Q: Which surface does the binder cover? The target is a bacterial sulfotransferase domain-containing protein.

Target sequence: MSFKDIISIHGVPRSGTTWLGQIIDSSPNVRYKYQPLFSYAFKNRICLDSTKNEILEFYSTLYNYSDDFLDQIKQKESGTYPIFTKKNDYPSFLVTKMVRYHYLIPHLIKVLENIKFIFIVRNPCGSLNSWKNAPREFNKDLWDFHEQWEFGQCRNNFRPEEYFGYHKWKEATKLFLEMEQSHAKNVLLIRYEDLVRNPLSITQDLYKFCGFELTNQTKEFIRKSTSIKQDDVYSVFKGKKNVNDWRGDLDEHIVSYVYEDLKNTDFERFL

Starting nanobody: EVQLVESGGGLVQAGGSLRLSCVASGITSSRYAMAWYRQPPGNERDWVATIGLISTAYADSVKGRFTVSRDNAKNTLYLQMNSLEPEDTATYYCWDSLNNIWGQGTLVTVSS

A: A mostly helical patch, with aromatic residues such as W149, F151 and Y257 among charged ones such as E150, K170 and D261. Numbering is sequential along each chain, not an antibody scheme, and residues above 112 are the target's. All structures and outcomes here are computed, not measured. Each step alters the template, the best binder so far.

Q: What does W95Y do in CDR3, where the tryptophan only grazes target E171?

A: It brings a predicted gain and enters the template. Y95 has no stable contact, but binder R31 gains a hydrogen bond to the target's K263 backbone and L53 meets Y166, while two backbone bonds to H167 disappear. The smaller ring may let the loops settle differently.

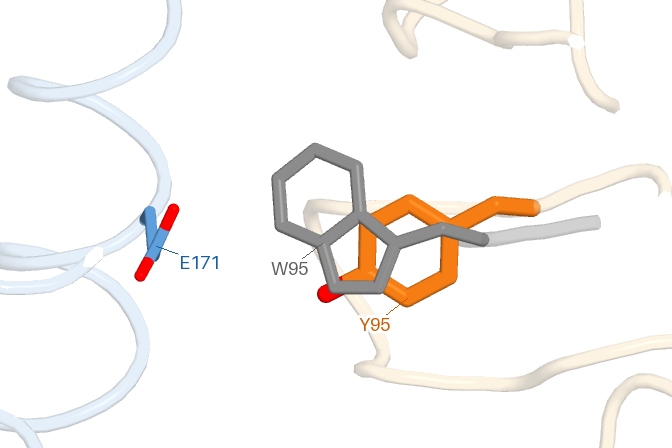
W95Y beside target E171, with the old side chain gray, the new one orange and target residues blue. Here and below, any dashes link polar atoms that lie close in one sampled model; the discussion ignores those that don't recur across predictions.

Q: In CDR2, L53 lies against target E150, Y166, H167 and D261, and I54 against W149 and Y257. Both backbones bond to E150. What about L53S/I54T?

A: The binder is much less likely to bind, by the model, and cannot be placed reliably. Small polar side chains probably sacrifice hydrophobic contact, though neither replacement can be blamed individually.

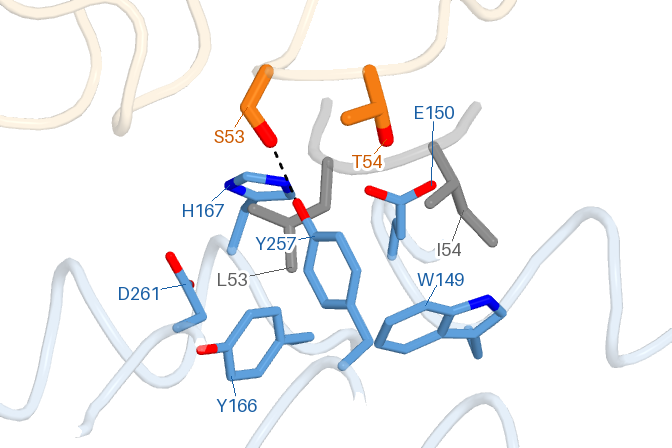
L53S/I54T with target W149, E150, Y166, H167, Y257 and D261.

Q: And L53F alone, replacing the leucine amid those same neighbours?

A: A large predicted loss, with no dependable pose. The rigid ring may not fit where leucine does.

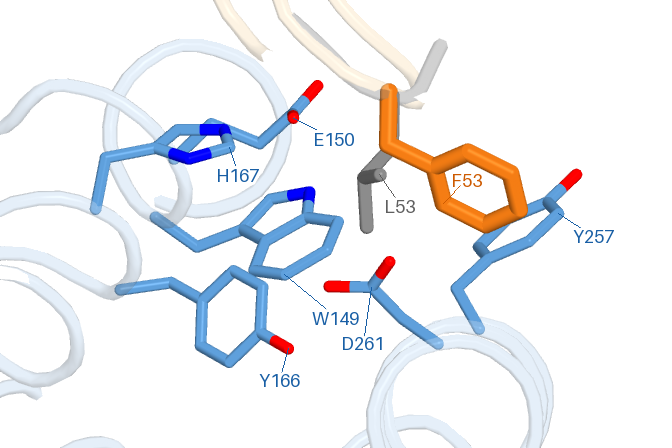
L53F laid onto the earlier design's pose, with target W149, E150, Y166, H167, Y257 and D261.

Q: How does I54L fare, given isoleucine's contacts with target W149 and Y257?

A: It is predicted to be strongly deleterious, leaving the binding mode uncertain. These residues are isomers, so shape probably matters: isoleucine branches closer to the backbone.

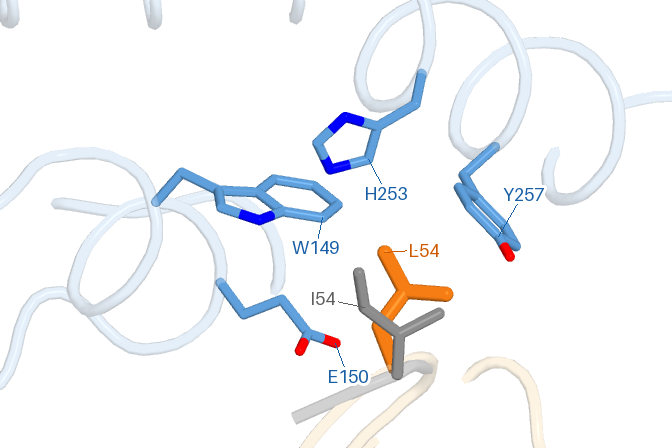
I54L with target W149, E150, H253 and Y257.

Q: R31 in CDR1 touches target D261 and T265 and forms hydrogen bonds with K170, D261 and K263. L98 in CDR3 rests against K170 and K174. What follows from R31L/L98F?

A: The modelled interface deteriorates sharply, and no convincing arrangement emerges. Leucine cannot supply arginine's side-chain hydrogen bonds, a plausible cause, but this step does not separate the replacements.

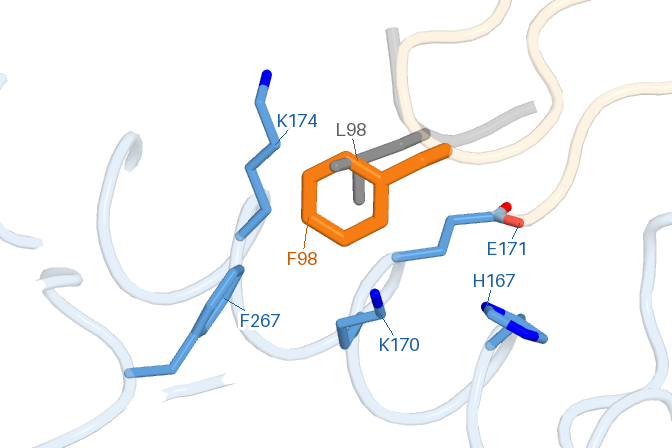
L98F laid onto the earlier design's pose, with target H167, K170, E171, K174 and F267.

Q: What of I51F, at a CDR2 residue that just brushes target F151?

A: This is expected to be a far weaker binder, with no trustworthy placement. So light a contact does not explain that; the ring may disturb the loop's own packing.

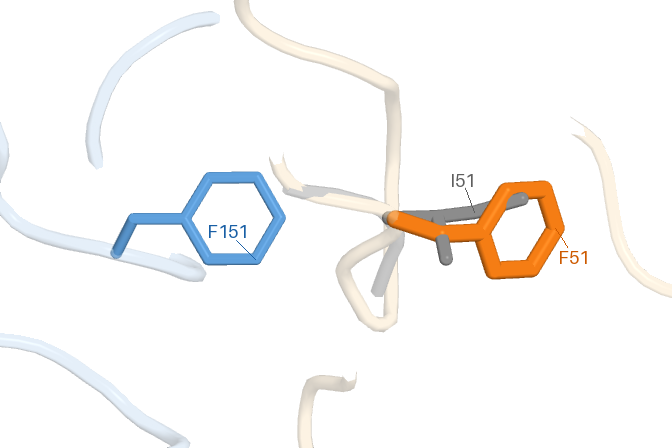
I51F laid onto the earlier design's pose, with target F151.

Q: T50 in CDR2 sits against target F151. What happens with T50M?

A: The modelled interface improves, and M50 is carried forward. Its partner is still F151, but a longer, flexible, nonpolar side chain probably fits the ring better.

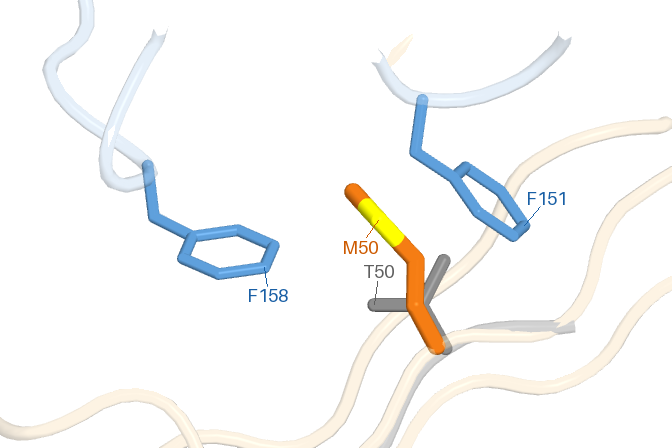
T50M with target F151 and F158.

Q: And S55M, where the CDR2 serine bonds to target E150 through both backbone and side chain?

A: A predicted loss, so serine stays. Methionine touches E147, W149 and E150 and keeps the backbone bond, but the hydroxyl's bond is gone, and binder L53 loses contact with E150 and Y166. The added contact apparently does not compensate.

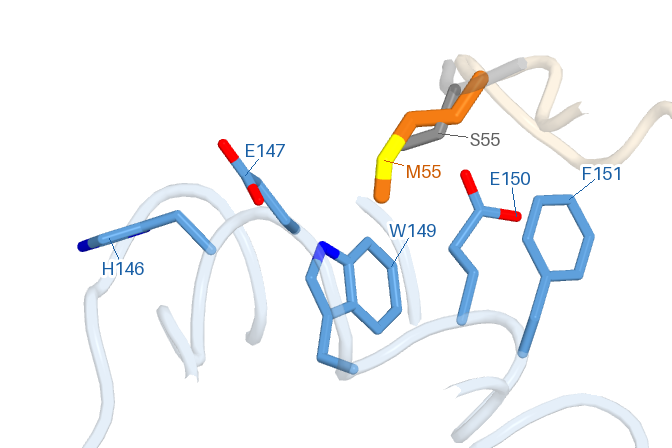
S55M with target H146, E147, W149, E150 and F151.

Q: I54 still meets target W149 and Y257, while N100 in CDR3 has no lasting partner. What does I54V/N100P do?

A: The pair is predicted to be beneficial and joins the template. V54 keeps Y257 and the backbone bond to E150 but leaves W149, and P100 makes no stable contact. Binder R31 gains a salt bridge to D261, Y95 bonds to E171, and L53 regains its H167 bond, though L53 and L98 shed some packing. Valine preserves isoleucine's branching and proline may stiffen CDR3; either could contribute.

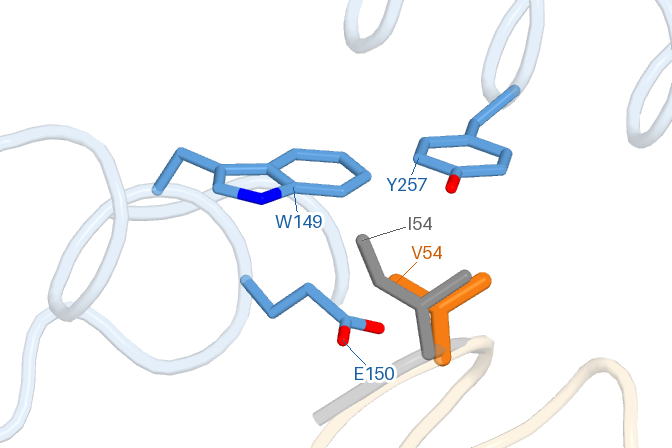
I54V with target W149, E150 and Y257.

Q: G52 in CDR2 lightly touches target E150, F151 and H167. What about G52Q?

A: By the model, it is far less likely to bind, and its position is unresolved. There may be no room for a side chain, or the loop may need glycine's backbone freedom.

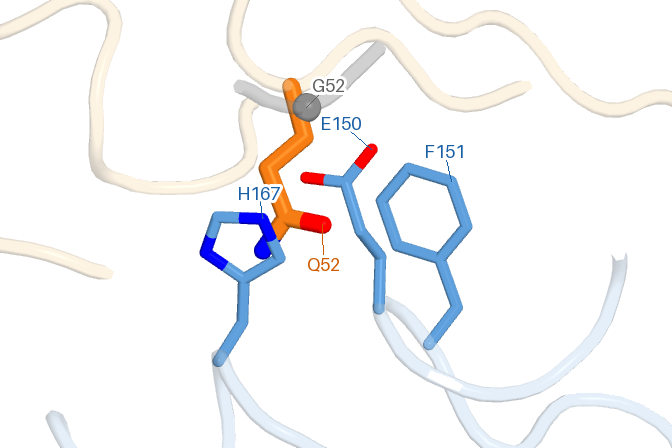
G52Q laid onto the earlier design's pose, with target E150, F151 and H167.

Q: Y32 in CDR1 contacts target K170 and F267, and L98 now bonds to K174 through its backbone. How does Y32F/L98F fare?

A: It is expected to be a stronger binder and becomes the template. The old contacts remain, and both rings now lie against K174, plausibly along the lysine's hydrocarbon stretch. Credit cannot be divided. Since F98 is tolerated here, R31L looks the likelier cause of the earlier loss, although the template differs.

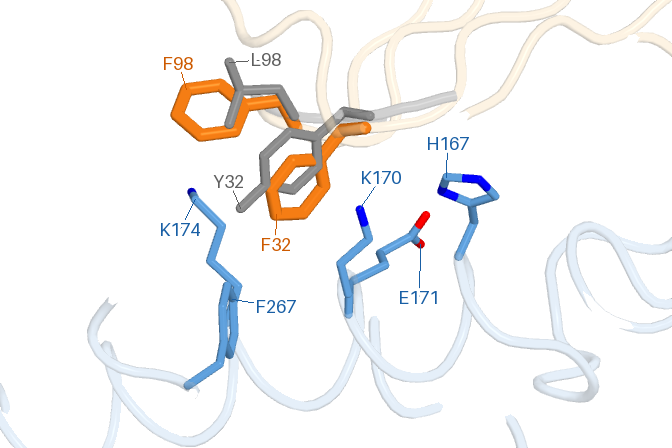
Y32F/L98F with target H167, K170, E171, K174 and F267.

Q: A33 in CDR1 touches target F151 and H167, with a backbone bond to the latter, and G52 skims both. What does A33L/G52A give?

A: A large predicted loss. Both new side chains contact F151 and H167, and binder Y37, S55 and S97 gain contacts, but A33's backbone bond and both of L53's vanish. Added bulk at either position may hold the loops away from the target.

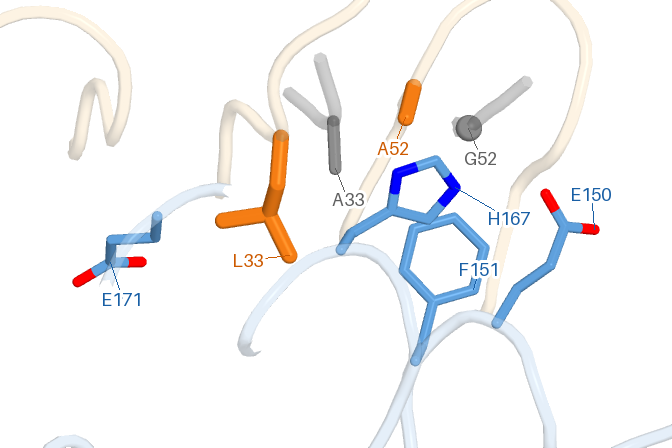
A33L/G52A with target E150, F151, H167 and E171.

Q: F32 meets target K170, K174 and F267, and P100 by now touches E171. What about the reversions F32Y/P100N?

A: They are predicted to be deleterious and are dropped. Y32 only grazes K170, and N100 has no steady partner. Binder F98 picks up K170 and F267, but backbone bonds to H167 and Y95's bond to E171 are lost. This supports F32 and P100 together, without isolating either.

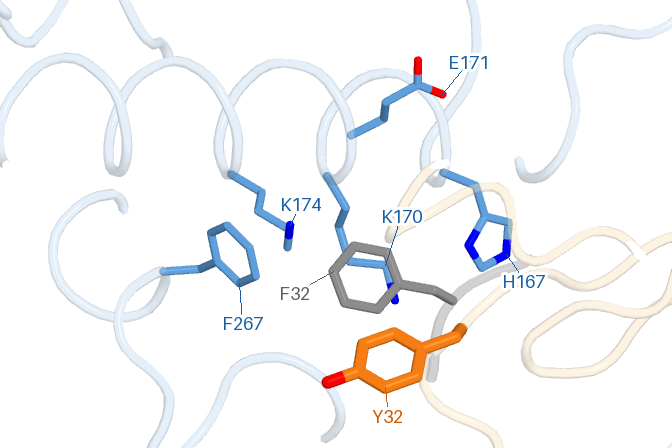
F32Y with target H167, K170, E171, K174 and F267.

Q: And M50T, reverting the methionine against target F151?

A: The modelled interface deteriorates greatly. Threonine still reaches F151, but binder A33 and L53 lose their bonds to H167, and L53 loses contact with Y257. Methionine seems to help seat the neighbouring residues.

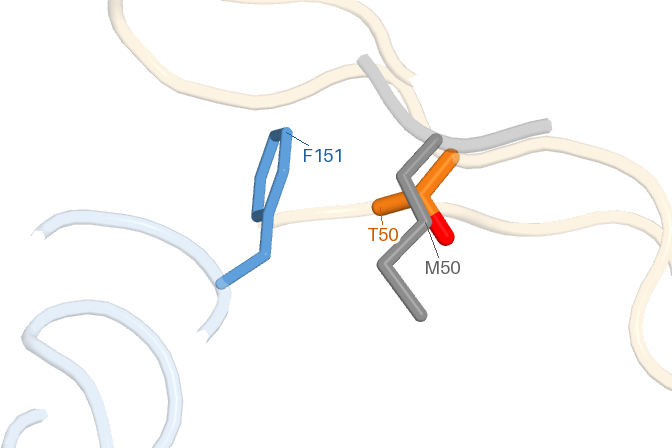
M50T with target F151.

Q: Which design comes out best?

A: The one carrying Y32F/T50M/I54V/W95Y/L98F/N100P, a large predicted gain over the start, with a confidently modelled interface.

Its sequence: EVQLVESGGGLVQAGGSLRLSCVASGITSSRFAMAWYRQPPGNERDWVAMIGLVSTAYADSVKGRFTVSRDNAKNTLYLQMNSLEPEDTATYYCYDSFNPIWGQGTLVTVSS

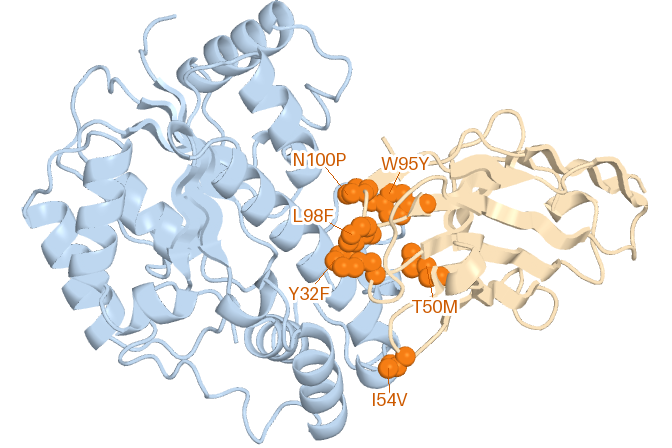
The final complex, with the target pale blue, the binder pale orange and side chains that differ from the start as orange spheres.

Q: What does this target want from a binder?

A: The predictions favor methionine at 50 against target F151, leucine at 53 and valine or isoleucine at 54 beside Y257, and serine at 55 bonding to E150. Small A33 and G52 appear to preserve backbone bonds to H167 and E150. Elsewhere they favor arginine at 31 for D261, tyrosine at 95 near E171, and phenylalanines at 32 and 98 along K174, accompanied by proline at 100. They argue against rings at 51 or 53, leucine at 54, small polar residues at 53 and 54 together, extra bulk around 33 and 52, and trading the polar side chains at 31 or 55 for hydrophobic ones.